Client: A tyrosine on a loop of the mRNA interferase HigB sits among the helices of my 91-residue minibinder. What does the site around it want?

The target is: MHVISIKPFHEAAKKYPNRRLAIMDAYRVLRKANFKSPDEMRKVFPSLGNFKYEDKWWIVDIGGNKLRLIAFIQFMHNRMYVKHIFSHGSN

The starting design is: MSRKERIRKQARELYEQIKDVEEPLVKLLAIMSEPDELPKEALKEVAKMVLTKKEAEKLYEKLEKKLPKSKKKAAILYPIDILKAVIYEGQ

Backbone model:
């Protein structure tokens, strides 16, 4: 997909250096893929969830399920806008 | 650690992950991505810390417009309740 932009991935990799390779690998997978639908994307990212009250807004777990990625995704334009990557489930 | 202290710590940890996000909608979506991990009381506290009254009012109006047309009203009512905490319980 056309991923806009790499900047959130670089920021997350800097903040969570022990997960840098997994974070940048997620970027590469998203960049190389051509997902025509949410169902196709969910086959690669099983954690893919939709915000039921915001139709084009999506969430996916990356970095070994330790980070959450929030994006606005336009599947029919093969485009995604990555808005934030952050830690969840801290123990 | 007491339950109260754990709730406060979890709320602070989420706050630190989202405090620099510029878009109010993205803050709300990040908060709403934690429903199974955090109690609603903690989500309300984070929302009061990161959203202004005006920002919460604008988001509330947006979601309220969707409520009559939605097949998933419960899913819309939950973030609405979080936003009401900012509007009516915030300082």
């Amino acid at each position: 997909m056309h991923v806009i932009s790499i900047k959130p991935f670089h920021e997350a990799a800097k903040k969570y250096p022990n997960r840098r390779l997994a974070i940048m690998d997620a970027y590469r997978v998203l960049r190389k893929a051509n997902f025509k639908s949410p169902d196709e994307m969910r086959k690669v990212f099983p954690s893919l969830g939709n915000f039921k009250y915001e139709d084009k807004w999506w969430i996916v777990d990356i970095g070994g399920n330790k980070l959450r990625l929030i994006a606005f995704i336009q599947f029919m334009h093969n485009r995604m806008y990555v808005k934030h990557i952050f830690s969840h489930g801290s123990n | 650690m007491s339950r109260k202290e754990r709730i406060r710590k979890q709320a602070r940890e989420l706050y630190e992950q989202i405090k620099d996000v510029e878009e109010p909608l993205v803050k709300l979506l990040a908060i709403m991505s934690e429903p199974d991990e955090l109690p609603k009381e903690a989500l309300k506290e984070v929302a009061k810390m990161v959203l202004t009254k005006k920002e919460a009012e604008k988001l509330y109006e947006k979601l309220e417009k969707k409520l009559p047309k939605s097949k998933k009203k419960a899913a819309i009512l939950y973030p609405i309740d979080i936003l009401k905490a900012v509007i009516y319980e915030g300082q």

Consultant: The structures here are predictions, and every change in binding is computed from them rather than measured. That tyrosine is the target's Y53, which forms a hydrophobic patch with F51, W57 and I70. A second patch surrounds its F86. Binder helix 2 spans both. Each variant is compared with the baseline, the best design so far, and mutations are always in the binder.

Client: L63, in helix 4, rests against the target's Y53. What does L63V do?

Consultant: Predicted affinity is lower, so leucine stays. Valine still meets Y53, but binder L29 loses its contact with that ring. The shorter side chain probably supports the surrounding packing less well.

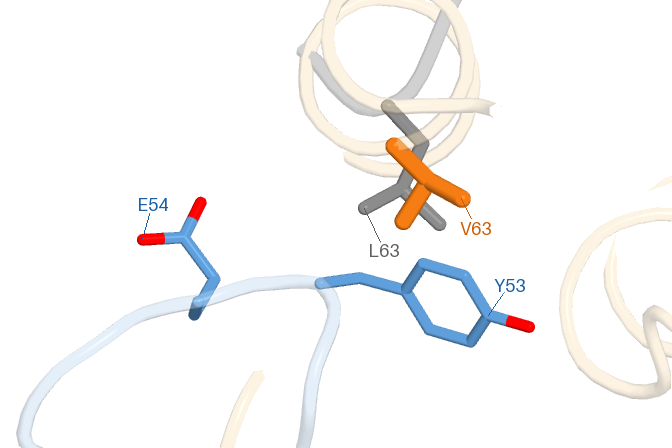
L63V beside target Y53 and E54, with the old side chain gray, the new one orange and target residues blue. Each close-up shows one of several predicted models, with close polar atoms joined by dashes; some don't hold up in repeat predictions, and the text doesn't count them.

Client: What about Q17F, L25A and L29S together? Q17 hydrogen-bonds to the target's Y16, H84 and S87. L25 touches its E54 and W57, and L29 sits in its hydrophobic patch.

Consultant: The modelled interaction gets far weaker, and the variant is dropped. No reliable bound arrangement emerges. Removing a polar anchor while shrinking both leucines plausibly undermines both patches, though the effects can't be separated.

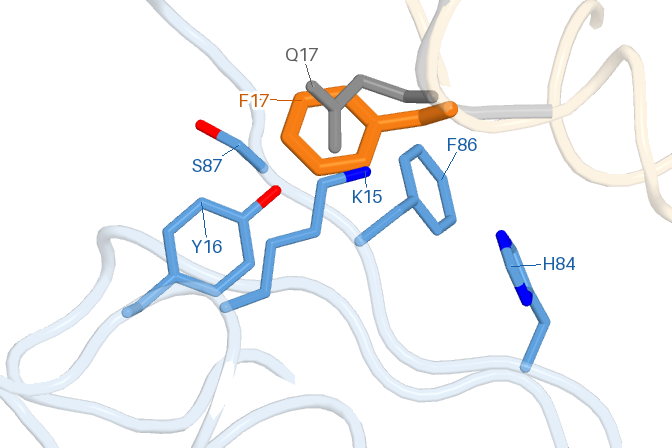
Q17F, overlaid on the earlier design's pose, with target K15, Y16, H84, F86 and S87.

Client: And L25H, I76L and P79M? L25 lies against the target's E54 and W57, while in helix 5, I76 grazes its Y53 and P79 leans on it.

Consultant: These are predicted to destabilize the complex greatly, so none is kept. The binder's placement is too uncertain to read contacts. Histidine may be too polar beside W57, or methionine may crowd Y53.

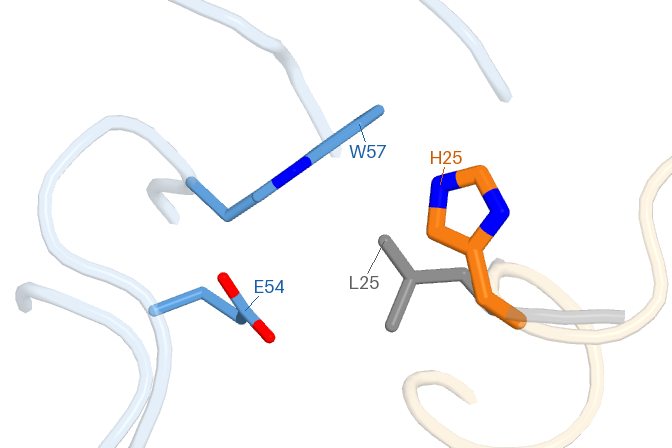
L25H with target E54 and W57.

Client: E37, in the loop after helix 2, only brushes the target's G89. How does E37L fare?

Consultant: Predicted affinity is higher, and E37L enters the baseline. Leucine itself only skims the target's R68, H88 and S90. However, binder E34 now meets H88, and binder E16 gains a backbone hydrogen bond with target K15, so the benefit may be indirect.

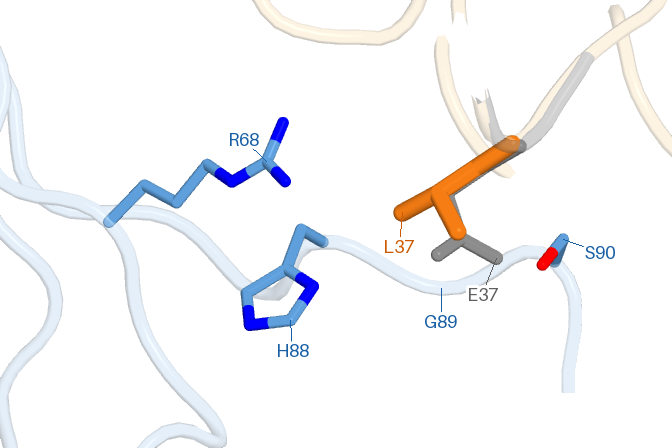
E37L near target R68, H88, G89 and S90.

Client: Suppose E16D, S33Y and K62N come together. E16 has that backbone bond, S33 touches the target's F51 and hydrogen-bonds to its R68, and K62 forms a salt bridge with its E54.

Consultant: The modelled interaction becomes much weaker, and the baseline stands. Tyrosine contacts target I59 and R68 without serine's hydrogen bonds. The K15 bond and the K62 salt bridge vanish too, and binder L14 leaves target F86. Any of these losses could contribute.

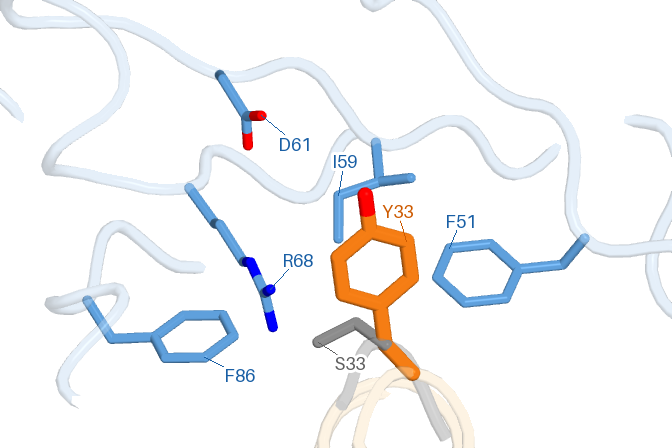
S33Y among target F51, I59, D61, R68 and F86.

Client: What of Q17N with A75E? Q17 bonds to the target's Y16, H84 and S87, and A75 touches its K52.

Consultant: The pair is predicted to stabilize the complex, and both carry forward. Asparagine keeps those hydrogen bonds and adds one to target K15, although binder E16 loses its own. E75 still lies against K52, where opposite charges might help even without a salt bridge. Either mutation could be responsible.

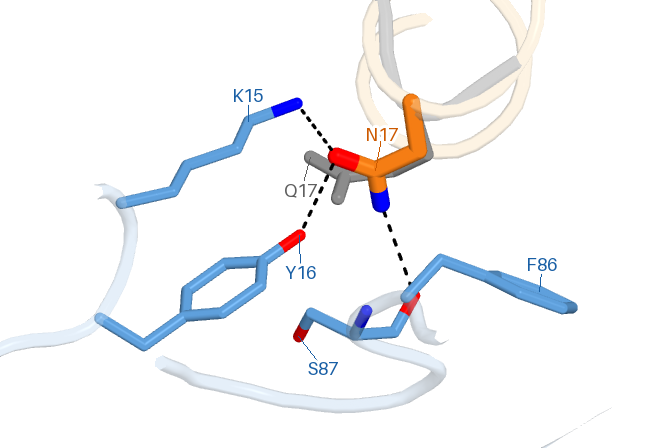
Q17N with target K15, Y16, F86 and S87.

Client: Now E16 only grazes target K15, while L37 has settled against target H88. What happens with E16R and L37V?

Consultant: Predicted affinity drops, so neither stays. Arginine remains marginal at K15, valine gives up H88, and binder L14 loses target F86. Reduced packing may be the cause, or a positive charge placed near a lysine.

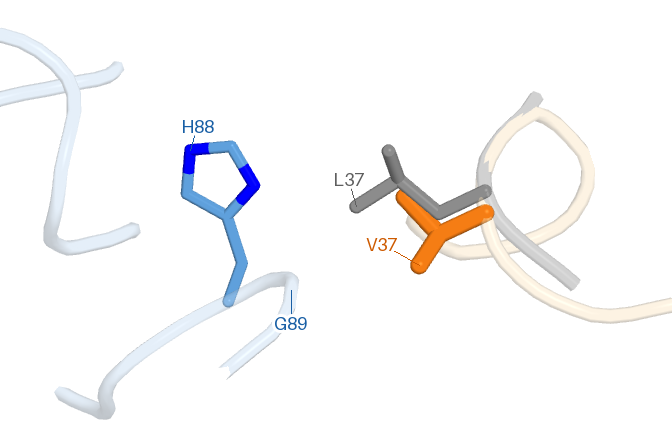
L37V beside target H88 and G89.

Client: D81, in helix 5, has no lasting contact with the target. Does D81E matter?

Consultant: The modelled interaction is essentially unchanged, and D81 remains. Glutamate doesn't engage the target either, which probably explains it. Binder L14 and K66 lose their packing with target F86 and Y53, respectively, at no evident cost.

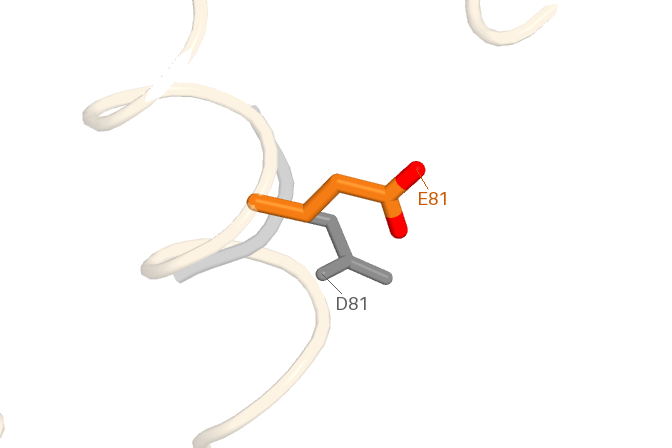
D81E, with no target residue close enough to draw.

Client: How about E34M, P35A and K54E? E34, in helix 2, now only skims the target's R68, F86 and H88. The other two make no steady contact.

Consultant: The modelled interaction gets stronger, and all three join the baseline. Methionine nestles against R68, F86 and H88, while A35 and E54 of the binder stay off the target. R68 trades a hydrogen bond from binder S33 for a salt bridge with binder D36. A flexible hydrophobic chain should suit those rings, but no variant isolates E34M.

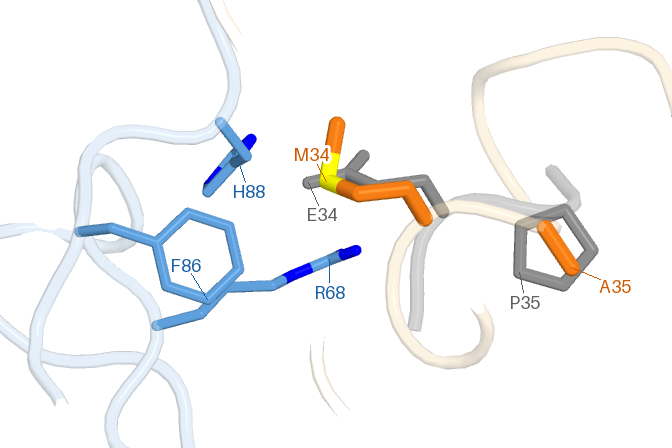
E34M and P35A with target R68, F86 and H88.

Client: Take E23D, D36Y and L37S, all in loops. E23 and D36 form salt bridges with the target's K83 and R68, and L37 touches its H88.

Consultant: Predicted affinity stays about level, so the baseline holds. All three positions disengage, and binder S33 and M34 lose target F51 and F86, respectively. The contacts don't explain why this costs so little.

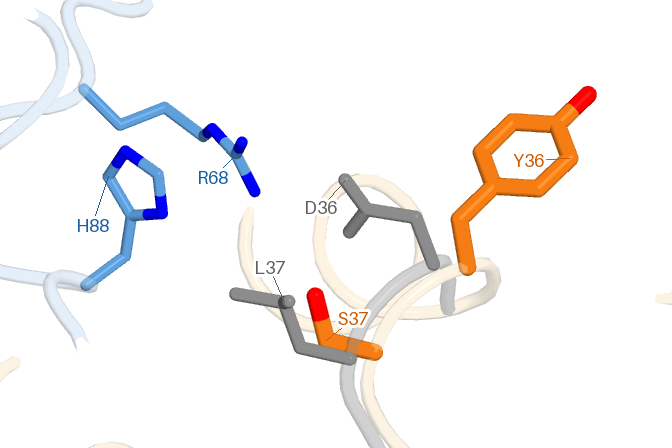
L37S and D36Y near target R68 and H88.

Client: N17 hydrogen-bonds to the target's K15, Y16, H84 and the backbone of S87. What does N17D alone do?

Consultant: It is predicted to destabilize the complex, and asparagine is retained. Aspartate makes a salt bridge with K15 but loses the S87 bond. That backbone bond may be worth more than the charge pair, especially as a charged group is costly to take out of water.

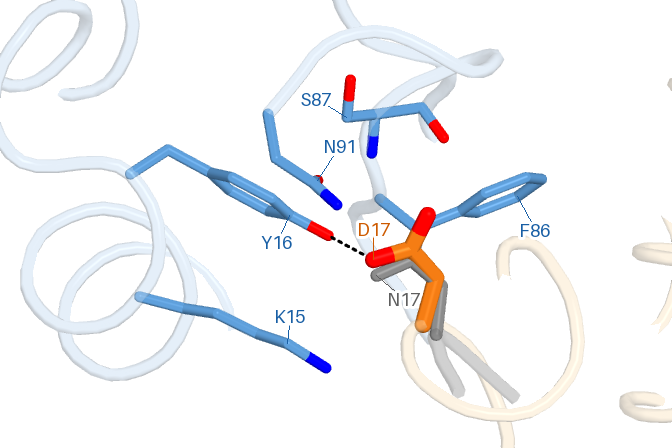
N17D with target K15, Y16, F86, S87 and N91.

Client: And E13Q with V26P? E13 brushes the target's G89, and V26 sits against its W57 and K83.

Consultant: Predicted affinity is far lower, and both are discarded. Glutamine remains peripheral and proline keeps valine's partners, so the contacts offer no explanation. Proline lacks a backbone amide hydrogen and may distort helix 2.

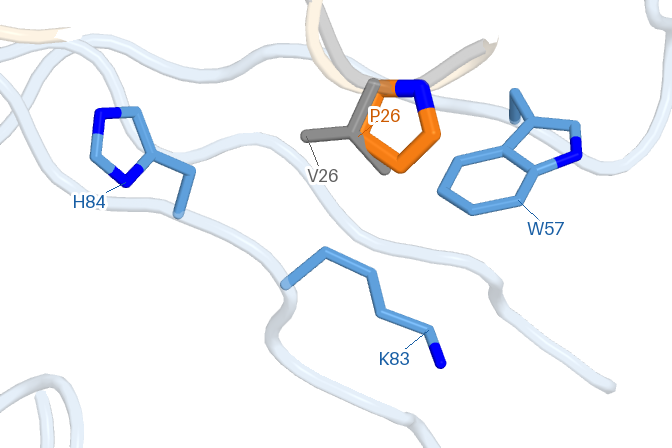
V26P beside target W57, K83 and H84.

Client: What comes of K4A, E57R and L63Y? Of these positions, only L63 steadily touches the target, at Y53.

Consultant: Together they are predicted to stabilize the complex, giving a new baseline. Y63 lies against target Y53 and E54 and hydrogen-bonds to the latter. Binder I18 reaches target F86, although binder N17 loses its K15 bond and binder K66 its E54 salt bridge. Since A4 and R57 stay off the target, tyrosine's ring and hydroxyl are a plausible explanation, but its share isn't isolated.

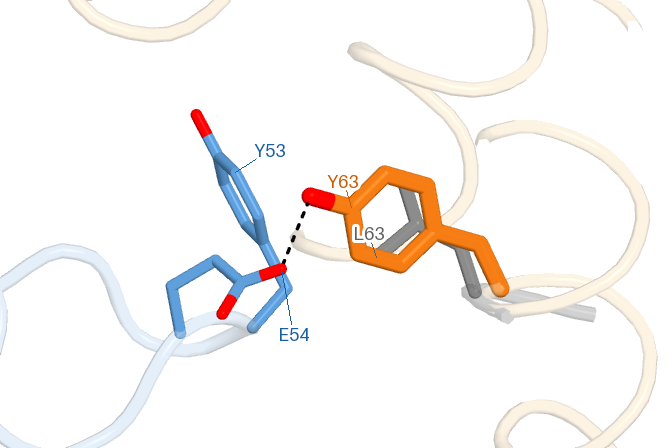
L63Y with target Y53 and E54.

Client: L37 still rests on target H88. What if L37E restores the original residue?

Consultant: There is little change in predicted affinity, so leucine stays. Glutamate now forms a salt bridge with target R68 and a hydrogen bond with H88, while binder E16, I18 and M34 each give up some contact. Gains and losses may cancel, and leucine's earlier advantage seems to depend on its surroundings.

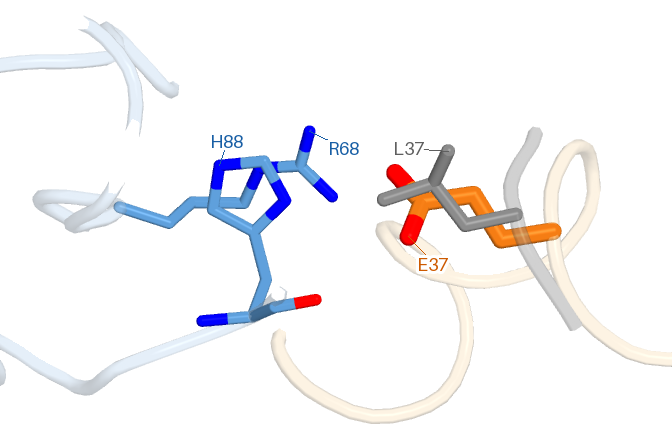
L37E beside target R68 and H88.

Client: Consider A30I and S33T in helix 2. A30 touches the target's F86, while S33 meets its F51 and I59 and has a backbone hydrogen bond with its R68.

Consultant: The modelled interaction gets weaker, and neither is adopted. Isoleucine adds contacts with target I70 and H84, and threonine with R68, but binder L14 and I18 lose F86, and binder M32 loses target Y53. These bulkier, beta-branched residues may wedge their neighbours away.

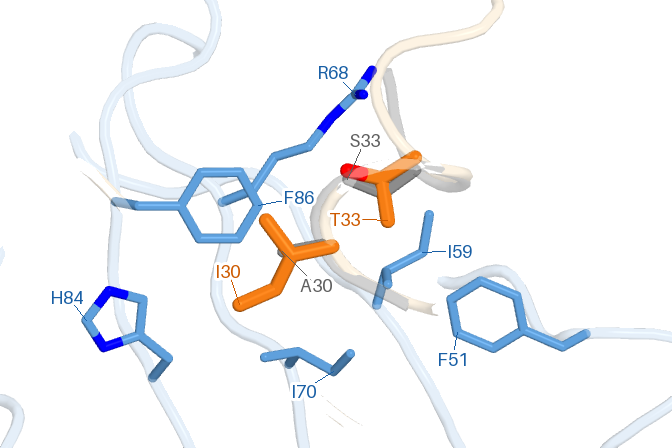
S33T and A30I among target F51, I59, R68, I70, H84 and F86.

Client: How do N17E and M32V fare? N17 bonds to the target's Y16, H84 and S87, and M32 leans on its Y53.

Consultant: Predicted affinity is much the same, leaving the baseline in place. Unlike aspartate, the longer glutamate forms a salt bridge with target K15 while keeping the S87 bond. Valine scarcely reaches Y53, so one mutation might offset the other.

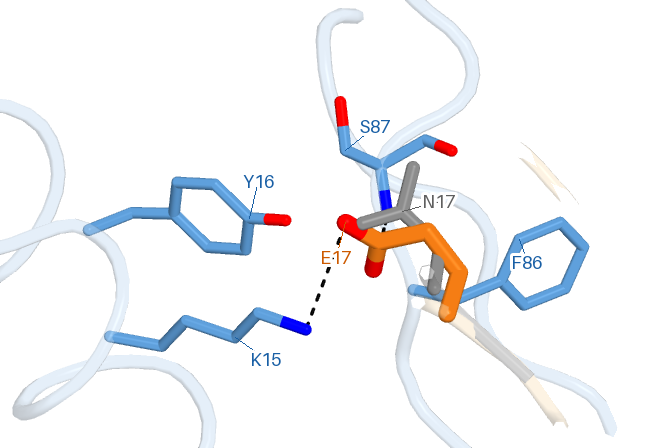
N17E with target K15, Y16, F86 and S87.

Client: Which design comes out best overall?

Consultant: The one carrying K4A, Q17N, E34M, P35A, E37L, K54E, E57R, L63Y and A75E. Its predicted affinity is far higher than the starting design's, and its interface is modelled with confidence.

Its sequence is: MSRAERIRKQARELYENIKDVEEPLVKLLAIMSMADLLPKEALKEVAKMVLTKEEARKLYEKYEKKLPKSKKKAEILYPIDILKAVIYEGQ

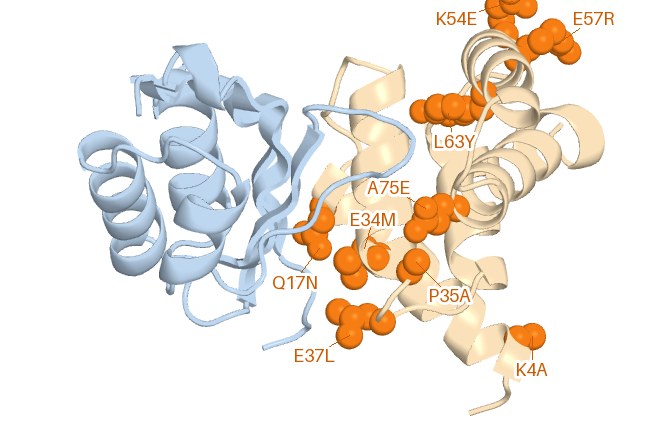
The final complex, with the target pale blue, the binder pale orange and side chains that differ from the start as orange spheres.

Client: So what does HigB want from a binder?

Consultant: The predictions favor a closely fitting helix 2, with hydrophobic L25, V26 and L29 over the target's W57 and small residues at binder positions 30 and 33. Methionine at 34, against the target's R68, F86 and H88, and tyrosine at 63, against its Y53 and E54, both belong to improved combinations. Binder position 17 appears to need a polar side chain that bonds to both the target's Y16 and its S87 backbone. Loop positions 23, 36 and 37 are more forgiving.

The predictions disfavor valine at 63 and aspartate at 17. Judging from combined mutations, they also argue against proline at 26, bulk at 30 and 33, and small or polar replacements for the leucines at 25 and 29.